# Reading an Antibody Interface Against a Biotin/Lipoyl-Containing Protein

The target is a biotin/lipoyl-containing protein from Pseudonocardia, and the binder is an antibody Fv with a heavy and a light chain.

Target sequence: MAELVVPRLGVSVTTVTIVEWLAEDGASVLAGDPVLTVATDKTEVEIEAVADGVLRHGAEPESDHPVGAVIGAID

Starting design: VH: QVQLLESGAVLARPGTSVKISCKASGFTNFTNYIHWVKQRPGQGLEWIGGNIDHKGRIMYDPKFQGRVTITADTSTSTVFMELSSLRSEDTAVYYCARLHLGYPLYWGQGTLVTVSS VL: DIQMTQSPSSLSASVGDRVTITCKASQDIEDDLSWYQQKPEKAPKSLIYYADSLEDGVPSRFSGSGSGTDYTLTISSLQPEDFATYYCLQYDSSLRTFGGGTKVEIK

No laboratory measurements were used: the structures and the binding outcomes are all computational predictions. Residues are numbered sequentially along each chain as shown, not by an antibody numbering scheme.

## Heavy-chain F27L/G102V with light-chain D32Y

This design changes three loops at once: F27L in CDR-H1, G102V in CDR-H3 and D32Y in CDR-L1. It underperforms the starting design in silico, so the starting design remains the template.

In the template, heavy-chain F27 packs on target D33, while heavy-chain G102 and light-chain D32 make only light contact, with V45 and with L9 and G10 respectively. After the change, each new side chain finds something to touch. Heavy-chain L27 packs on G32, V102 packs on P7, and light-chain Y32 packs on L9 and G10 and hydrogen-bonds to their backbone.

The antibody also shifts on the target, however. Heavy-chain N29 loses its hydrogen bond to the P34 backbone, T31 loses its hydrogen bond to E46, and D53 no longer packs on E44. Heavy-chain K55 gains a salt bridge with E44 in the new position. One plausible reading is that the polar contacts lost in the shift outweigh those gained. The three substitutions arrive together, so none can be blamed individually.

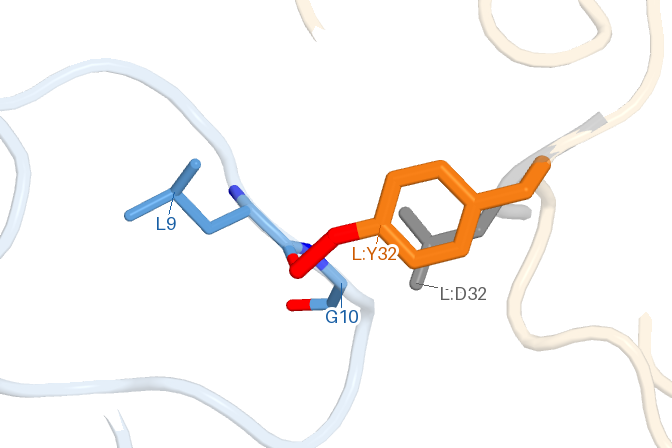
Close-up of light-chain D32Y beside target L9 and G10, with the old side chain in gray, the new one in orange and the target's residues in blue. Dashes in these pictures mark polar contacts in a single prediction; the discussion ignores those that don't recur across predictions.

## Heavy-chain R98S

Here a single CDR-H3 residue changes, from a long, positively charged arginine to a small, neutral serine. The modelled interaction gets weaker, and the template stays as it was.

Heavy-chain R98 does two jobs in the template: its side chain hydrogen-bonds to the backbone of target G32 and forms a salt bridge with E48. Serine keeps neither, and has no lasting contact with the target at all. Nearby, heavy-chain N29 exchanges its packing on P34 for packing on L22 and a hydrogen bond to the L22 backbone, but this does not rescue the prediction. The likely reason is the loss of a positive charge facing an acidic residue, which serine cannot replace.

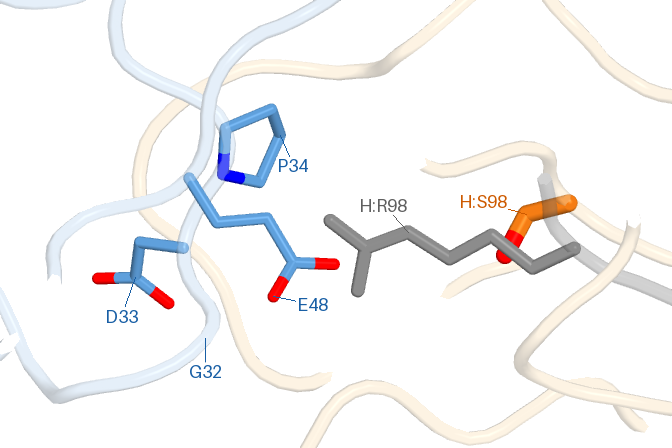
Close-up of heavy-chain R98S with target G32, D33, P34 and E48.

## Light-chain E30D

This substitution in CDR-L1 keeps the negative charge but shortens the side chain by one carbon. The design outperforms the template in silico and becomes the new template, so light-chain D30 is carried forward.

The glutamate is already well connected. It packs on target G10 and V11, pairs backbone to backbone with V11, hydrogen-bonds to S12 through both that residue's side chain and its backbone, and forms a salt bridge with K42. Aspartate preserves all of this, and adds packing on S12 and a side-chain hydrogen bond to the V11 backbone. The shorter acid may simply suit this crowded, polar spot better, though the difference in contacts is small.

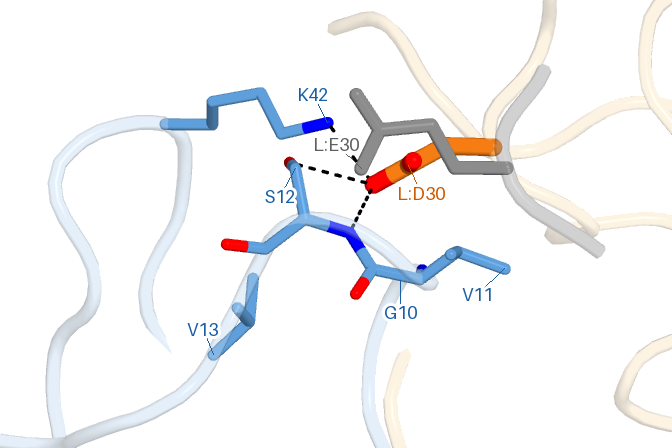
Close-up of light-chain E30D with target G10, V11, S12, V13 and K42.

## Heavy-chain D53T

The next substitution swaps an acidic CDR-H2 residue for a neutral, polar one. It underperforms in silico, and the template is unchanged.

Heavy-chain D53 packs on target E44, and so does T53. On charge alone, removing an acid from beside a glutamate might be expected to help, yet the prediction goes the other way. The listed contacts do not explain why. The case is a useful caution: a simple charge argument does not always match the computed result.

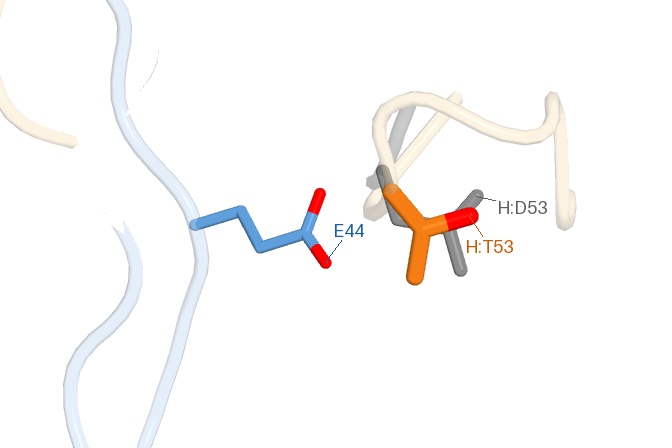
Close-up of heavy-chain D53T with target E44.

## Light-chain D30T

This design returns to position 30 of the light chain and replaces the aspartate with threonine, which is similar in size but uncharged. The modelled interaction becomes much weaker, and D30 stays in the template.

The aspartate's packing on G10, V11 and S12 disappears, along with its hydrogen bonds to V11 and S12 and its salt bridge with K42. Threonine offers a single hydrogen bond to K42. Light-chain D32, two residues along, picks up a salt bridge with K42, but that is evidently not enough in the prediction. A neutral side chain probably cannot stand in for an acid facing this lysine.

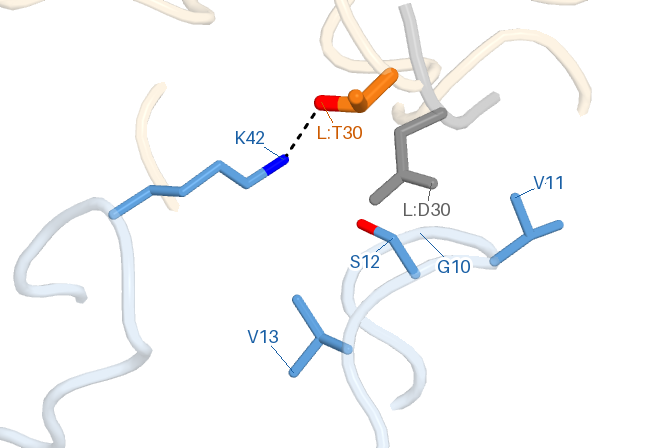
Close-up of light-chain D30T with target G10, V11, S12, V13 and K42.

## Heavy-chain Y33F/L101I with light-chain D31N

Three conservative-looking substitutions are combined here: Y33F in CDR-H1, L101I in CDR-H3 and D31N in CDR-L1. The design falls far below the template in silico and is not carried forward.

In the template, heavy-chain Y33 packs on target E46, heavy-chain L101 packs on P7 and L9, and light-chain D31 packs on V11. For the new design, the modelling does not settle on a reliable placement of the antibody, so there are no trustworthy new contacts to compare. The cause therefore stays open, and the result cannot be pinned on any one of the three.

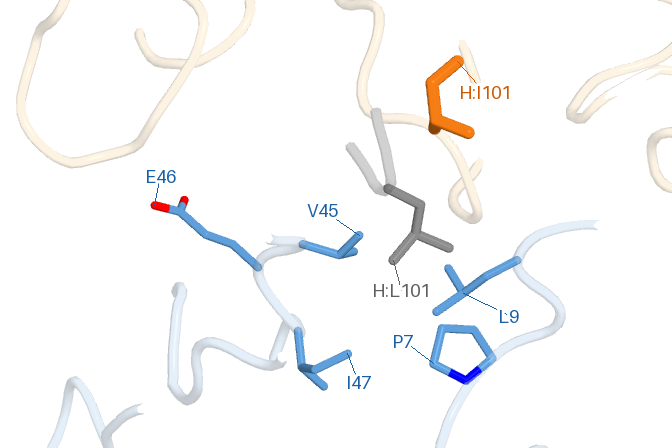
Close-up of heavy-chain L101I with target P7, L9, V45, E46 and I47.

## Heavy-chain L99E

This CDR-H3 substitution replaces a greasy leucine with a negatively charged glutamate. It is predicted to be far worse than the template, which stands.

Heavy-chain L99 has only slight contact with target E48, and E99 is scarcely more engaged, brushing E44 and E48. The more telling change is next door, where heavy-chain R98 loses its salt bridge with E48. Light-chain Y50 gains a hydrogen bond to R8, without rescuing the design. Adding a negative charge to a neighborhood that already holds E44 and E48 likely brings repulsion.

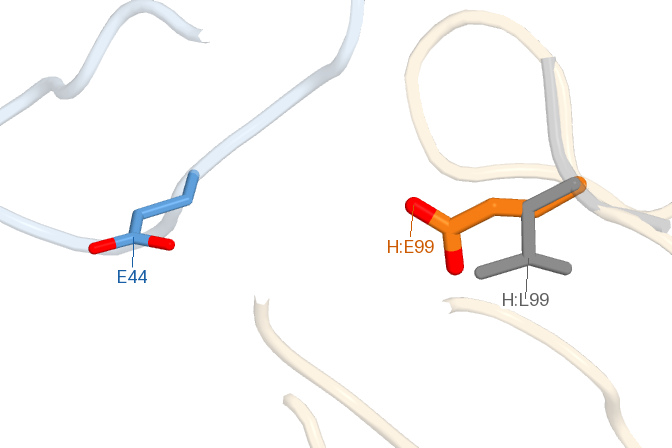
Close-up of heavy-chain L99E with target E44.

## Light-chain D30M

Position 30 of the light chain now receives methionine, a long, flexible and hydrophobic residue. The design underperforms in silico, and the template keeps its aspartate.

Methionine packs on target V11, and that is all it does. The contacts with G10 and S12, the hydrogen bonds and the salt bridge with K42 are gone. Hydrophobic contact with one valine is probably a poor exchange for that polar network.

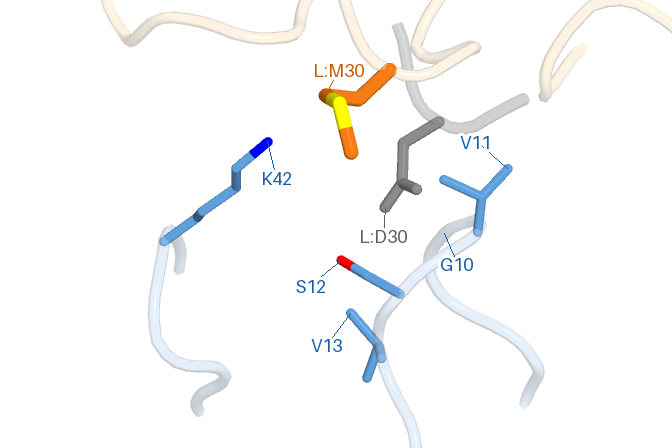
Close-up of light-chain D30M with target G10, V11, S12, V13 and K42.

## Heavy-chain F27N/T31R with light-chain S53D

This design makes two CDR-H1 substitutions, F27N and T31R, and one in CDR-L2, S53D. The modelled interaction gets weaker, and none of the three is kept.

One contact looks attractive: light-chain D53 forms a salt bridge with target R8, which S53 only grazes. The heavy chain fares differently. F27 lightly touches G32, D33 and P34, whereas N27 touches D33 alone. T31 gives up its hydrogen bond to E46, and R31 packs on L22 instead. The losses in CDR-H1 may outweigh the new salt bridge, but the combination does not show which substitution matters most.

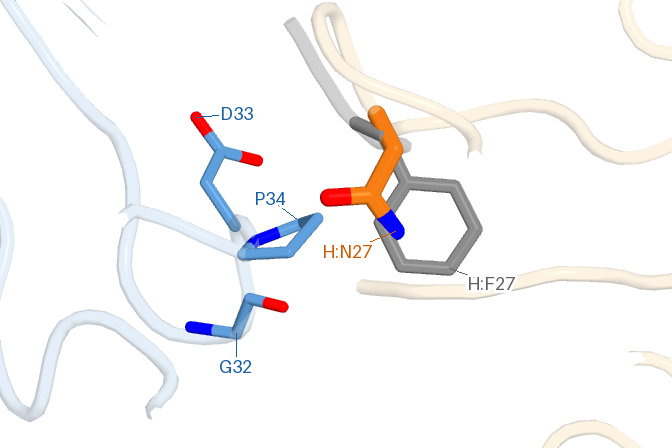
Close-up of heavy-chain F27N with target G32, D33 and P34.

## Heavy-chain N32R/Y33F with light-chain D52H

Two neighboring CDR-H1 residues change here, N32R and Y33F, together with D52H in CDR-L2. The design outperforms the template in silico, and all three substitutions are carried forward.

Heavy-chain N32 has no lasting contact with the target in the template. R32 forms a salt bridge with target E20, and its backbone hydrogen-bonds to E46. Beside it, Y33 packs only on E46, while F33 packs on E44, V45 and E46. Light-chain D52 lightly touches R8, and H52 has no steady contact.

An arginine facing an acidic residue is a likely contributor, but the three changes are not separated. Y33F also appeared in the failed combination with L101I and D31N, so its effect alone remains unknown.

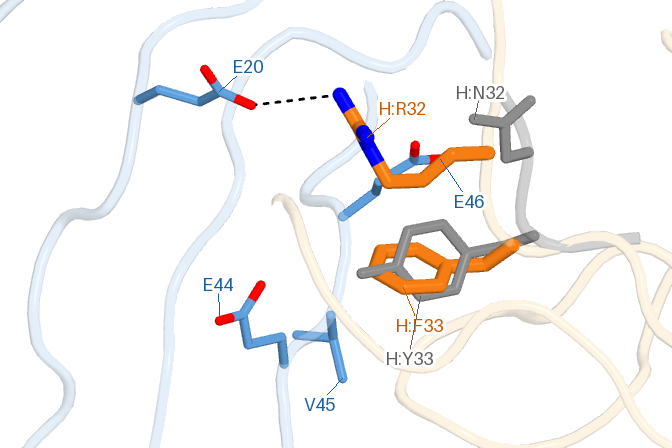
Close-up of heavy-chain N32R and Y33F with target E20, E44, V45 and E46.

## Light-chain D32M

In this CDR-L1 substitution, a charged aspartate gives way to hydrophobic methionine. The modelled interaction gets stronger, and M32 joins the template.

Light-chain D32 only skims target L9 and G10, whereas M32 packs on both. Elsewhere, light-chain D92 adds packing on K42, while heavy-chain L101 loses its packing on L9 and light-chain Y50 loses its hydrogen bond to R8. The gain plausibly comes from placing a hydrophobic side chain against a leucine. Methionine fails at position 30 yet succeeds here, two residues away, where the aspartate it replaces had few contacts to lose.

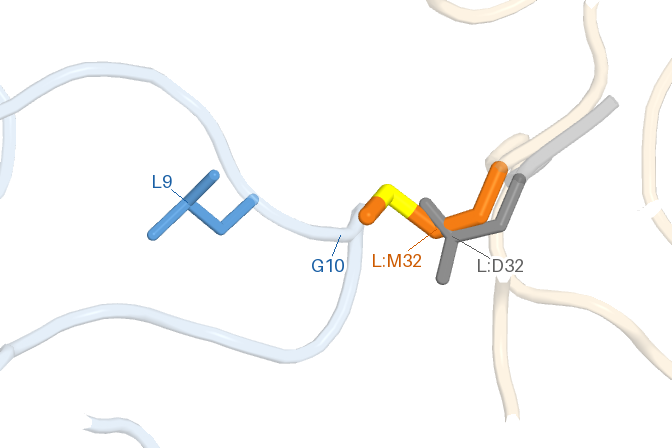
Close-up of light-chain D32M with target L9 and G10.

## Heavy-chain N29R

This substitution puts a large, positively charged residue in CDR-H1 in place of a small polar one. The prediction is essentially level with the template, which is left unchanged.

Heavy-chain N29 packs on target P34 and hydrogen-bonds to its backbone. R29 still packs on P34, adds packing on A23, hydrogen-bonds to the backbone of S28 and forms a salt bridge with D33. The new contacts may roughly balance the lost hydrogen bond. A longer contact list does not by itself mean stronger predicted binding.

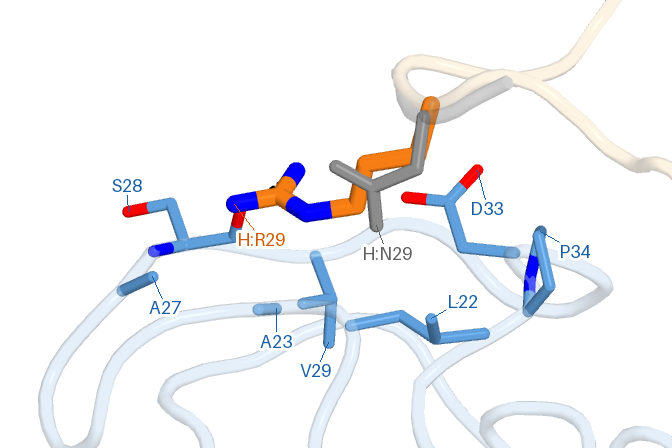
Close-up of heavy-chain N29R with target L22, A23, A27, S28, V29, D33 and P34.

## Heavy-chain F33S with light-chain D30E/M32D

This design changes F33S in CDR-H1 and, in CDR-L1, restores the starting residues with D30E and M32D. It underperforms in silico, and the template is retained.

Heavy-chain S33 exchanges packing on target E44, V45 and E46 for a hydrogen bond to E46. Light-chain E30 keeps most of the aspartate's contacts but loses the side-chain hydrogen bond to the V11 backbone. Light-chain D32 returns to faint contact with L9 and G10. Heavy-chain R98 also loses a salt bridge with E46. The result is consistent with the earlier gains from E30D and D32M, although the share due to F33S cannot be separated.

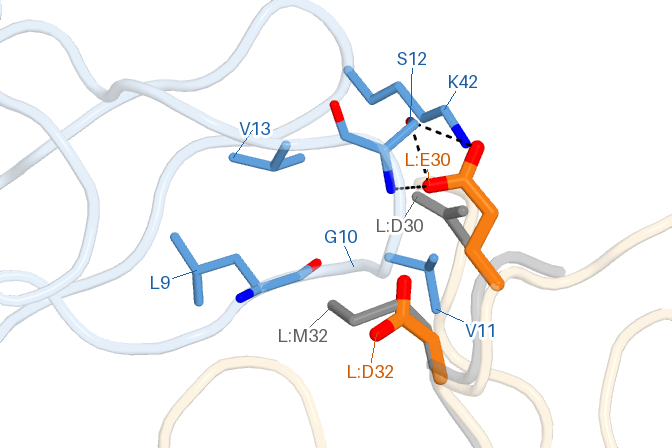
Close-up of light-chain D30E and M32D with target L9, G10, V11, S12, V13 and K42.

## Heavy-chain F33Y/H54R with light-chain D30A

Three substitutions come together: F33Y in CDR-H1, H54R in CDR-H2 and D30A in CDR-L1. The design is predicted to be far worse than the template and is set aside.

The template has much at stake at these positions. Heavy-chain F33 packs on target E44, V45 and E46. H54 packs on V19 and E44 and hydrogen-bonds to E44 through both side chain and backbone. Light-chain D30 holds its network around V11, S12 and K42. No dependable arrangement emerges for the new complex, so its contacts cannot be read. Alanine cannot supply the charge that D30 offers K42, which may contribute, but the bundle hides each substitution's share.

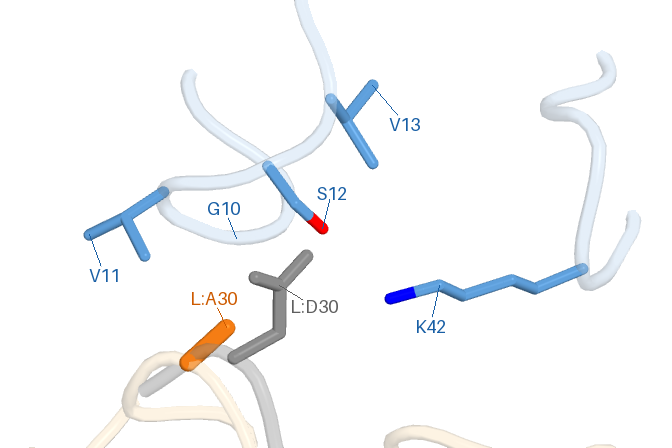
Close-up of light-chain D30A with target G10, V11, S12, V13 and K42.

## Light-chain D30I

The last design places isoleucine, bulky and hydrophobic, at position 30 of the light chain. The modelled interaction becomes much weaker, and D30 is retained.

As with methionine, only packing on target V11 survives. The hydrogen bonds and the K42 salt bridge vanish, and heavy-chain F27 and T28 lose packing on G32 and D33. A hydrophobic side chain probably cannot satisfy the polar surroundings that aspartate serves.

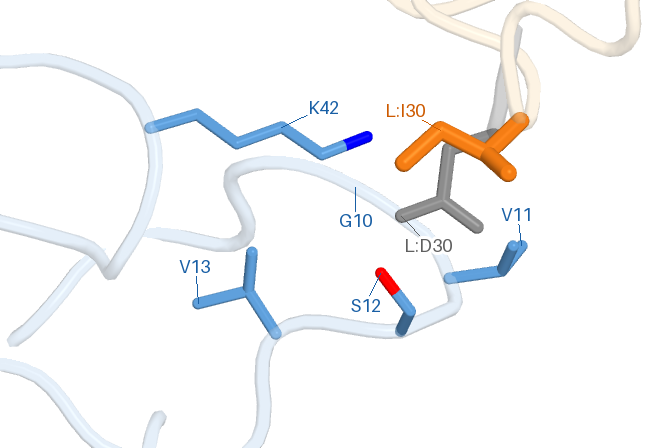
Close-up of light-chain D30I with target G10, V11, S12, V13 and K42.

## The best design

The best design is the template as it stands after light-chain D32M. It carries heavy-chain N32R/Y33F and light-chain E30D/D32M/D52H, and is predicted to be far better than the starting design.

Final design: VH: QVQLLESGAVLARPGTSVKISCKASGFTNFTRFIHWVKQRPGQGLEWIGGNIDHKGRIMYDPKFQGRVTITADTSTSTVFMELSSLRSEDTAVYYCARLHLGYPLYWGQGTLVTVSS VL: DIQMTQSPSSLSASVGDRVTITCKASQDIDDMLSWYQQKPEKAPKSLIYYAHSLEDGVPSRFSGSGSGTDYTLTISSLQPEDFATYYCLQYDSSLRTFGGGTKVEIK

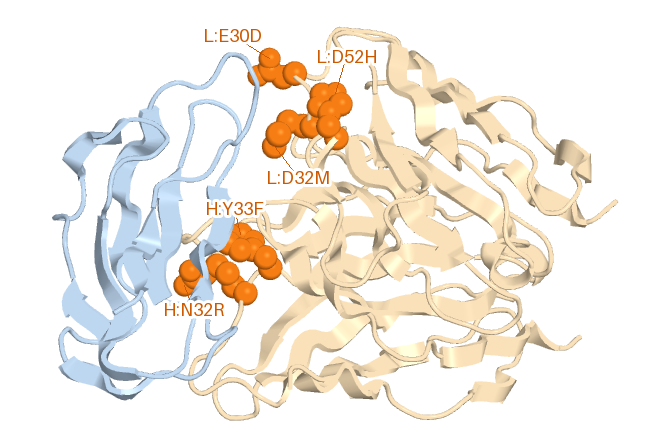
The whole final complex, with the target in pale blue, the binder in pale orange and the side chains that differ from the start shown as orange spheres.

## What this target wants from a binder

The clearest lesson concerns light-chain position 30. The predictions favor a short acid there, facing target K42 and hydrogen-bonding around V11 and S12. Glutamate is a weaker second choice, while threonine, methionine and isoleucine each lose ground on their own. Two residues along, position 32 favors hydrophobic methionine against L9 and G10. Tyrosine also reaches them, but was tried only in a losing combination.

On the heavy chain, the target's acidic residues call for positive charge. R98, which faces E48 and in the final model E46 too, is worth keeping, since serine weakens the prediction. R32 opposite E20 looks promising, as does F33 packing across E44, V45 and E46, but their gain came jointly with light-chain D52H. Position 29 tolerates either asparagine or arginine.

Added negative charge near E44 and E48 is best avoided, as L99E suggests. D53 is the exception to respect: the predictions favor it over threonine despite its closeness to E44. Changes at heavy-chain F27, T31, H54 and L101 appear only in losing combinations, so keeping those residues is the cautious choice, not a proven need.